# Editing a nanobody against an IPT/TIG domain-containing protein

The target is an IPT/TIG domain-containing protein from Streptomycetaceae.

Target sequence, possibly a single domain: MPVPTVTSVVPSAGQPPSPVLIIGTNLADVAAVNFGGYPSTILQTDRVLGTWVYVVPPRYYGTVDVTAVNPSGTSAVTPRTRYTYVGGPVPGRPTVTSVTPNSGPASGGQTVVITGTGFVPGVTQVIFG

Starting nanobody, numbered sequentially along the chain: EVQLVESGGGVVQPGGSLRLSCVASRISLSDLILAWYRQTPGNQRDWLATIARGVYTAYADSVKGRFTVSRDNAKNTVYLQMNSLRPEDTALYYCRDIFGDYWGQGTLVTVSS

This is the structural model for those sequences.
Amino acid sequence: MPVPTVTSVVPSAGQPPSPVLIIGTNLADVAAVNFGGYPSTILQTDRVLGTWVYVVPPRYYGTVDVTAVNPSGTSAVTPRTRYTYVGGPVPGRPTVTSVTPNSGPASGGQTVVITGTGFVPGVTQVIFG
Amino acid sequence: EVQLVESGGGVVQPGGSLRLSCVASRISLSDLILAWYRQTPGNQRDWLATIARGVYTAYADSVKGRFTVSRDNAKNTVYLQMNSLRPEDTALYYCRDIFGDYWGQGTLVTVSS
């Protein structure tokens, strides 16, 4: 079987639980549709022509690549295969309320406590500077 | 059952325009995601354009910039405006309710010089 392709993500911005239509080819037998590597919930698949799959994105943040996976492989990414999380509460959308300590030696090595909400283990990046 | 009827096909010269219509009955179009496909002899139906709820649209690369899909909820009709037509656009054109998997009977477009 051919590798899936993704041609469009409709809409290309939103938030769960709002569903997203994935348009492409060879989608009838997809095992997963991933947003930033995280699986979506597949609601319905075009079993006749394999030209679409309807999904609920996983909870996340930012702009991610959308890929479809079948037994033959994973679809390519292009600018047309991106989805941007916007609006509403996002579990991975952190806020920072304090940083303790708020300064440290130039060599690094001290423990810093970042207090806030919405941190997601293994996803949230902390950037100083 | 949902019924879809395409119309507006015909014969046109290259560079010309046509507007196809897809009229739905027994259901409001505002509740549907409709897509246009076309088929040439001996080939599978190719996806061309989709209009999702509200104003969200998507197009195949082969028609982007030349074709526009739109919806008139008062007339329960979806349109495909086809501009800058080429001989390779000659095909039988279908509209489809993608979730219910209902199709119209198709309308023939012939682009010949």

Every structure and outcome here is a computed prediction, with no experimental confirmation.

## The CDR2 and CDR3 loops

Is the mutant carrying A52S and Y56Q a better binder than the starting design? No, it is predicted to be poorer. In the binder's CDR2, Ala52 grazes target Val10, while Tyr56 rests against Val10 and Pro11. Ser52 makes no consistent contact, and Gln56 keeps only Pro11. Uncovering Val10 may matter, but the edits' effects cannot be separated.

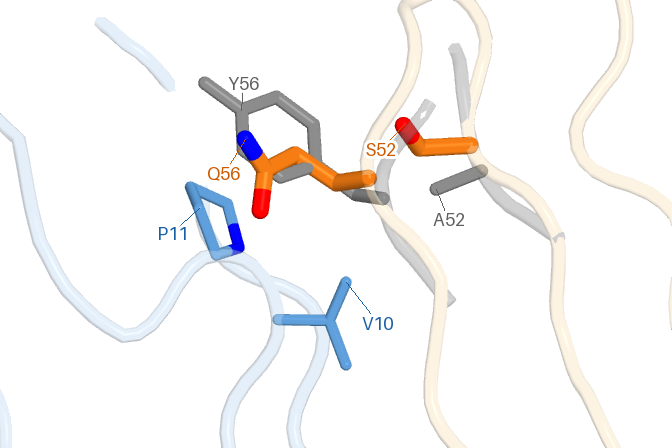
Y56Q and A52S near target Val10 and Pro11, with old side chains gray, new ones orange and target residues blue. Throughout, dashed lines are the polar contacts of just the one model drawn; the discussion ignores those that don't recur across predictions.

Would Y56D with F99L be a gain or a loss for binding? A predicted gain. Binder Asp56 keeps target Pro11 but gives up Val10, so that contact appears dispensable. In CDR3, Leu99 lies against target Trp52 and Tyr54 and makes a backbone hydrogen bond to Gln44, just as phenylalanine does. Binder Ile33 also gains contact with Tyr54. Neither edit can take sole credit, and both carry forward in the best design so far.

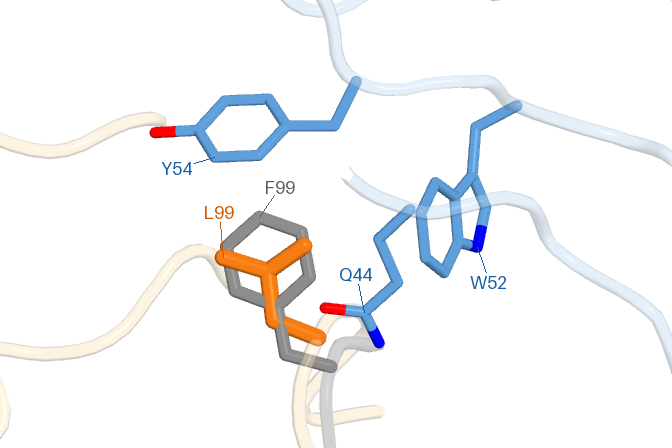
F99L beside target Gln44, Trp52 and Tyr54.

What is the verdict on L99K? Strongly detrimental to predicted binding. Lys99 keeps the backbone bond to target Gln44 and the contact with Tyr54, but loses Trp52. Binder Arg53 also loses a hydrogen bond to Tyr54. A charged tip probably suits this aromatic patch less well than a hydrophobic side chain does.

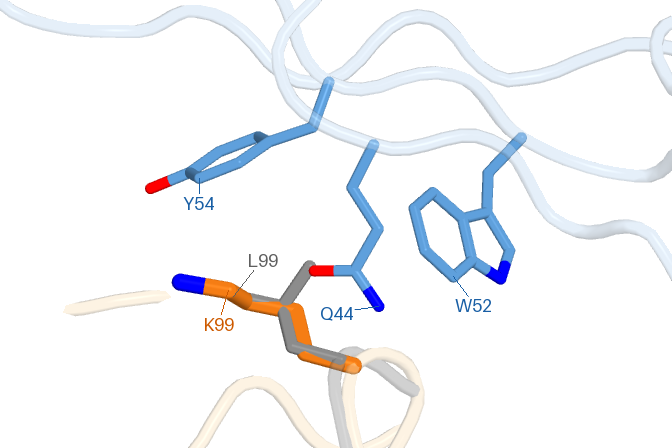
L99K beside target Gln44, Trp52 and Tyr54.

Does R53E with Y59K count as a gain, a loss or neutral? A predicted loss. In CDR2, Glu53 gives up arginine's hydrogen bond to target Tyr54. Tyr59 only brushes target Ser8, whereas Lys59 makes a backbone hydrogen bond to Arg80. Contact with target Pro11 passes from binder Asp56 to Val55. The new bond may not repay the lost one, though neither edit is tested alone.

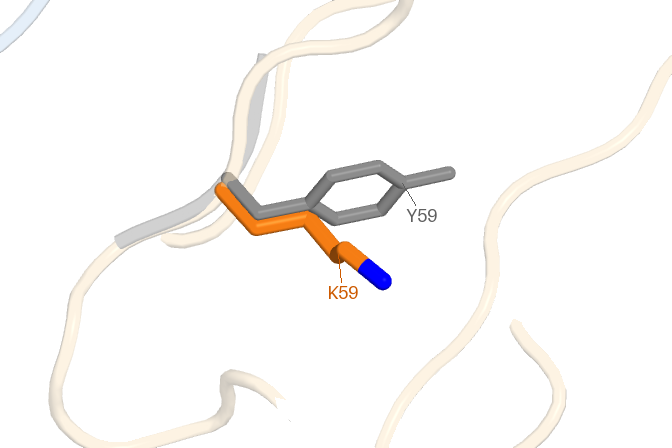
Y59K, with no target residue close enough to be drawn.

## CDR3 positions 98 and 96

Which way does I98F shift affinity? Sharply downward, by prediction. Binder Ile98 sits against target Trp52, but the phenylalanine mutant cannot be placed reliably on the target. The rigid ring may be too bulky for this spot.

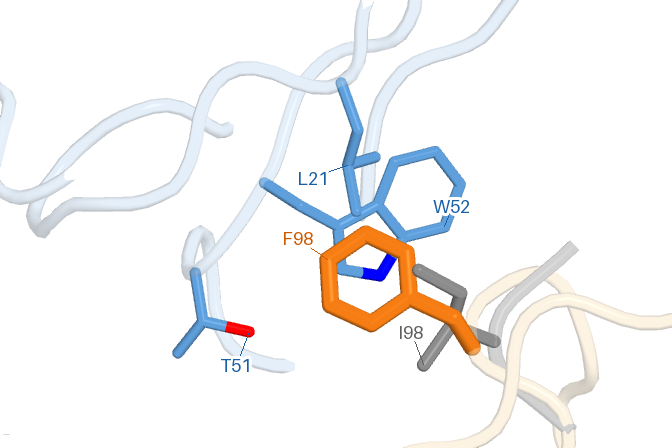
I98F laid onto the earlier design's pose, with target Leu21, Thr51 and Trp52.

Is R96E bad news for binding? Yes, predicted binding suffers badly. Binder Arg96 forms a salt bridge with target Asp46, and the mutant has no dependable binding arrangement. Glutamate would put one negative charge near another, plausibly turning attraction into repulsion.

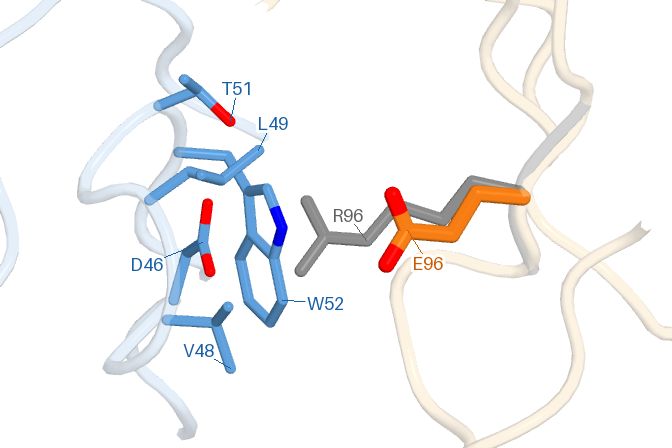
R96E laid onto the earlier design's pose, with target Asp46, Val48, Leu49, Thr51 and Trp52.

## The CDR1 and CDR2 loops

Does the I33R mutant bind better than the best design so far? No, it is predicted to be far poorer. In CDR1, Ile33 leans on target Tyr54. Arg33 hydrogen-bonds to that tyrosine instead, while binder Arg53 loses its own bond to it. The mutant seems to surrender nonpolar contact merely to exchange one hydrogen bond for another.

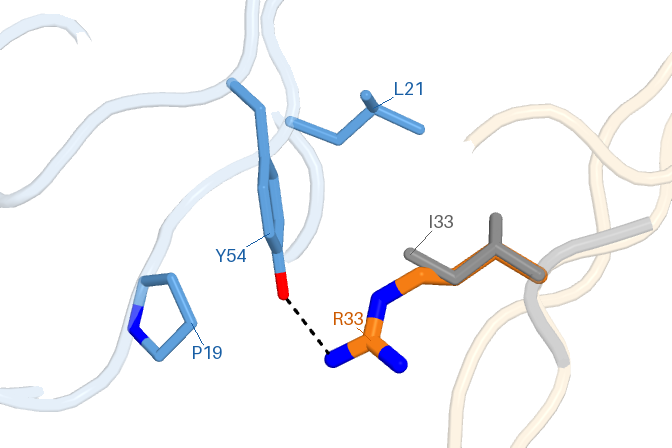
I33R beside target Pro19, Leu21 and Tyr54.

Would A58D bring a gain or a loss? A loss in modelled binding. In CDR2, Ala58 lightly touches target Ser8, Val10 and Ile23. Asp58 presses against Ser8, hydrogen-bonds to it and forms a salt bridge with Arg80. These added contacts do not explain the result, although stripping water from a carboxylate may cost more than they return.

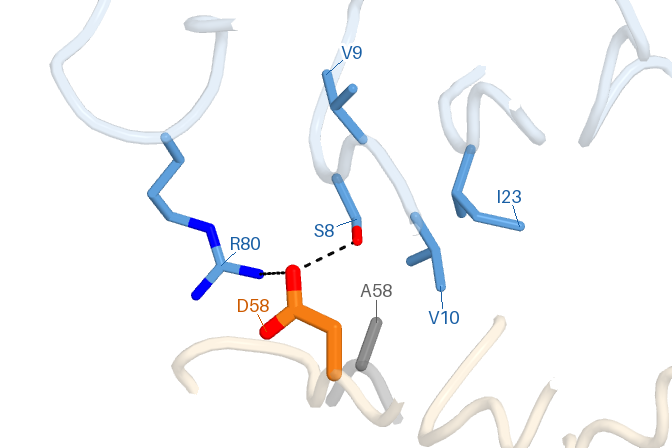
A58D among target Ser8, Val9, Val10, Ile23 and Arg80.

How should A52P be judged? Detrimental, according to the prediction. Binder Pro52 settles against target Val10, which alanine only skims, so the contacts offer no reason for the decline. Proline restricts the backbone and lacks an amide hydrogen, which could disturb CDR2.

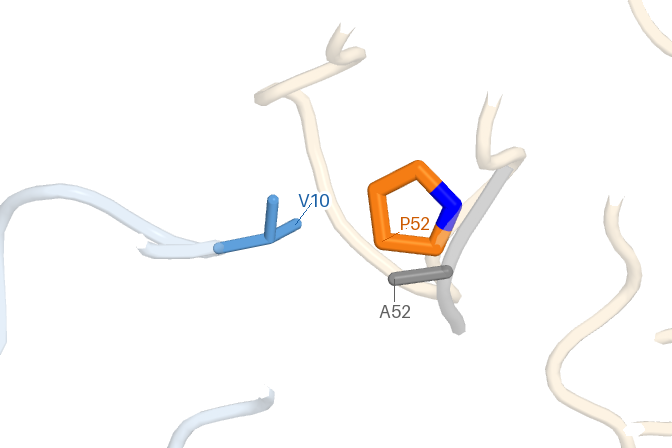
A52P beside target Val10.

## Position 96 with positions 50 and 99

Is T50S with R96L a gain, a loss or neutral? A large predicted loss. In the best design so far, CDR2's Thr50 meets target Ile23 and binder Arg96 pairs with target Asp46. The mutant's placement is uncertain. Serine removes a methyl group and leucine removes the positive charge, and either could contribute.

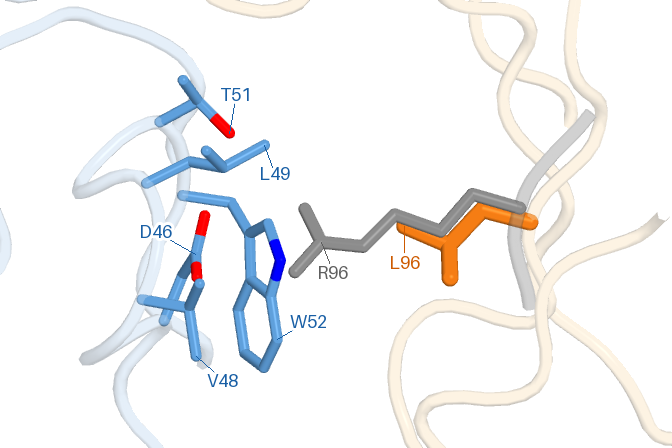
R96L with target Asp46, Val48, Leu49, Thr51 and Trp52.

In which direction do R96H and L99V move affinity? Downward, with a steep drop expected. No trustworthy pose emerges. Histidine is shorter than arginine and mostly uncharged, making it a doubtful partner for target Asp46. Valine may also fall short of target Trp52 and Tyr54, which Leu99 reaches.

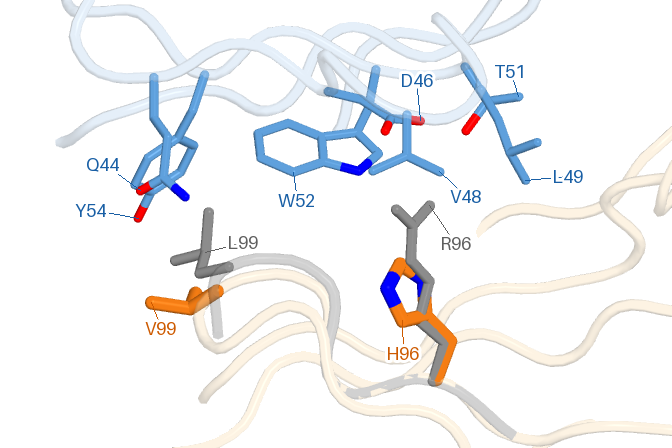
L99V and R96H laid onto the earlier design's pose, with target Gln44, Asp46, Val48, Leu49, Thr51, Trp52 and Tyr54.

Do R96S and L99F spell trouble for binding? Yes, modelled binding suffers greatly, again without a reliable pose. Phe99 contacts target Trp52 and Tyr54 in the starting design, as leucine does now, so suspicion falls on serine's inability to form the Asp46 salt bridge. That remains an inference, since the edits come together.

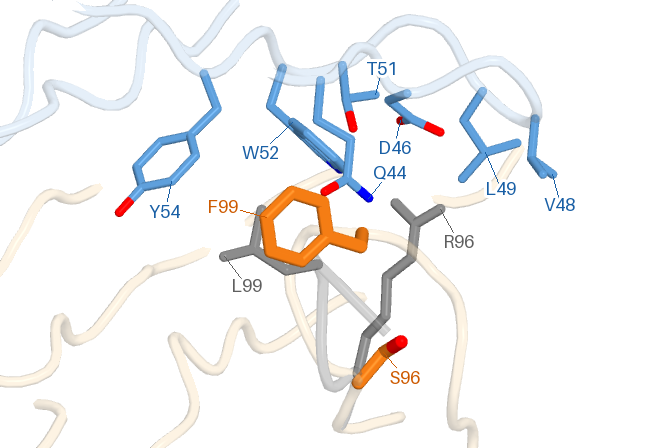
L99F and R96S laid onto the earlier design's pose, with target Gln44, Asp46, Val48, Leu49, Thr51, Trp52 and Tyr54.

## Around target Trp52 and Val10

Is the I98L mutant a better binder than the best design so far? Yes, it is predicted to be better. Binder Ile98 rests on target Trp52, while Leu98 also reaches Leu21, recovering a contact seen in the starting design. Moving the branch point outward apparently fits the same hydrophobic volume to this surface more closely. I98L carries forward alongside Y56D and F99L.

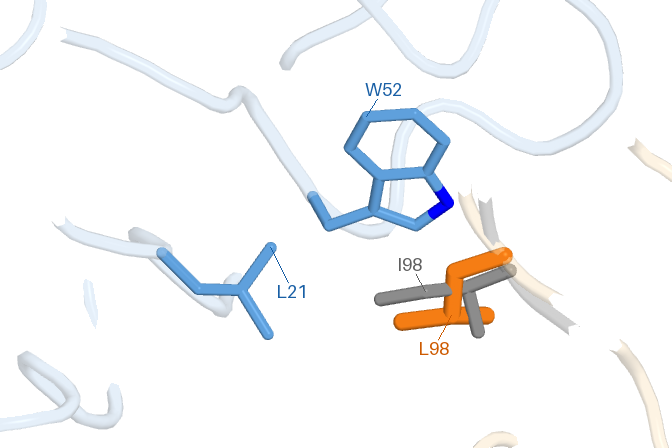
I98L beside target Leu21 and Trp52.

Would L98V with D101E be a gain or a loss? A predicted loss. Val98 still meets target Leu21 and Trp52. Also in CDR3, Asp101 grazes target Val48, while Glu101 makes glancing contact with Gln44, Thr45, Val48 and Trp52. The smaller valine may fill the space less well, but the contacts do not single out either edit.

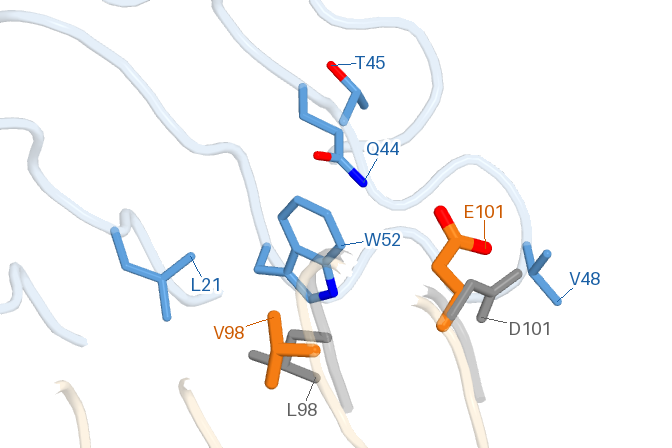
L98V and D101E with target Leu21, Gln44, Thr45, Val48 and Trp52.

What is the verdict on A52L? Neutral, with predicted binding about the same. Binder Leu52 makes fuller contact with target Val10 than alanine does, yet this brings no evident benefit. Ala52 stays.

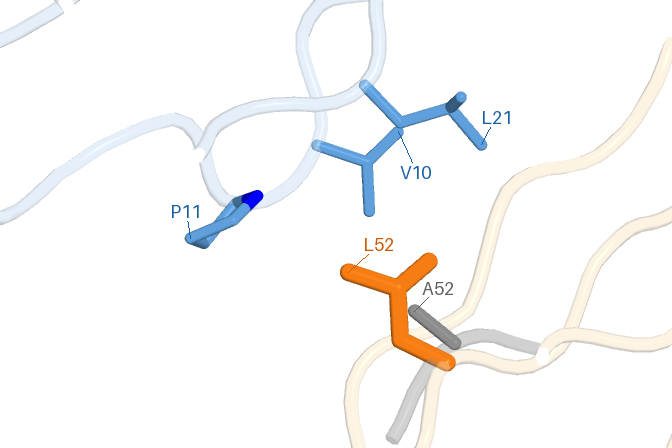
A52L beside target Val10, Pro11 and Leu21.

Does L98R rate as a gain, a loss or neutral? A large loss in predicted binding. Binder Leu98 nestles against target Leu21 and Trp52, whereas the arginine mutant finds no convincing placement. A long, charged side chain is probably a poor match for this hydrophobic surface.

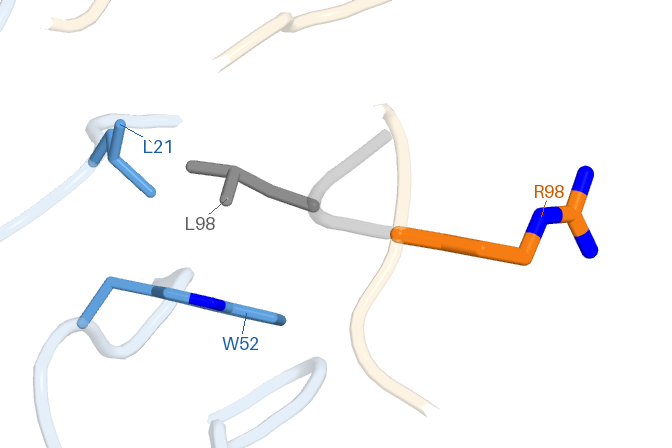
L98R laid onto the earlier design's pose, with target Leu21 and Trp52.

## The whole interface

The best design overall carries Y56D, I98L and F99L. It is predicted to bind far better than the starting nanobody, and its interface is modelled with confidence.

Final sequence: EVQLVESGGGVVQPGGSLRLSCVASRISLSDLILAWYRQTPGNQRDWLATIARGVDTAYADSVKGRFTVSRDNAKNTVYLQMNSLRPEDTALYYCRDLLGDYWGQGTLVTVSS

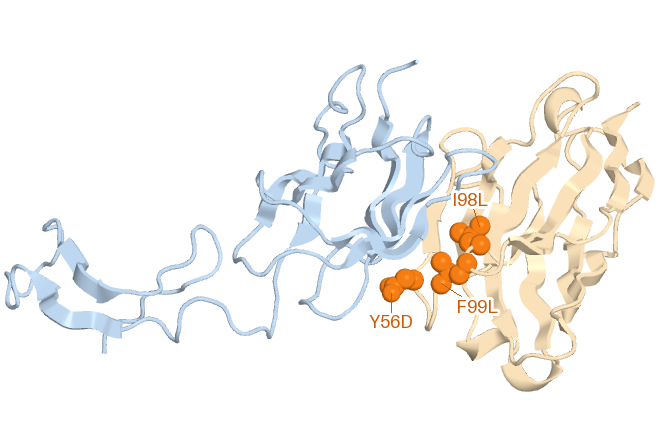
The final complex, with the target pale blue, the binder pale orange and side chains that differ from the start as orange spheres.

The predictions favor a binder whose CDR3 combines a positive charge with fitted hydrophobic side chains. Arg96 pairs with target Asp46, and every mutant lacking it fares far worse. Leucine is the preferred residue tried at 98, against target Leu21 and Trp52. Position 99 suits a hydrophobic residue such as leucine against target Trp52 and Tyr54, with its backbone bonded to Gln44.

Around these, binder Ile33 and Arg53 engage target Tyr54, Thr50 meets Ile23, and Asp56 meets Pro11. The framework's aromatic residues also take part, though no edit tests them: binder Trp47 covers target Ile23, Tyr37 and Trp103 cover Leu49, and Tyr37 hydrogen-bonds to Thr51.

The predictions argue against positive charges at binder positions 33, 98 and 99, phenylalanine at 98, aspartate at 58 and proline at 52. Extra contacts at 52 and 58 bring no predicted gain, so the favored course is to preserve the Arg96 salt bridge and the close hydrophobic fit beside it.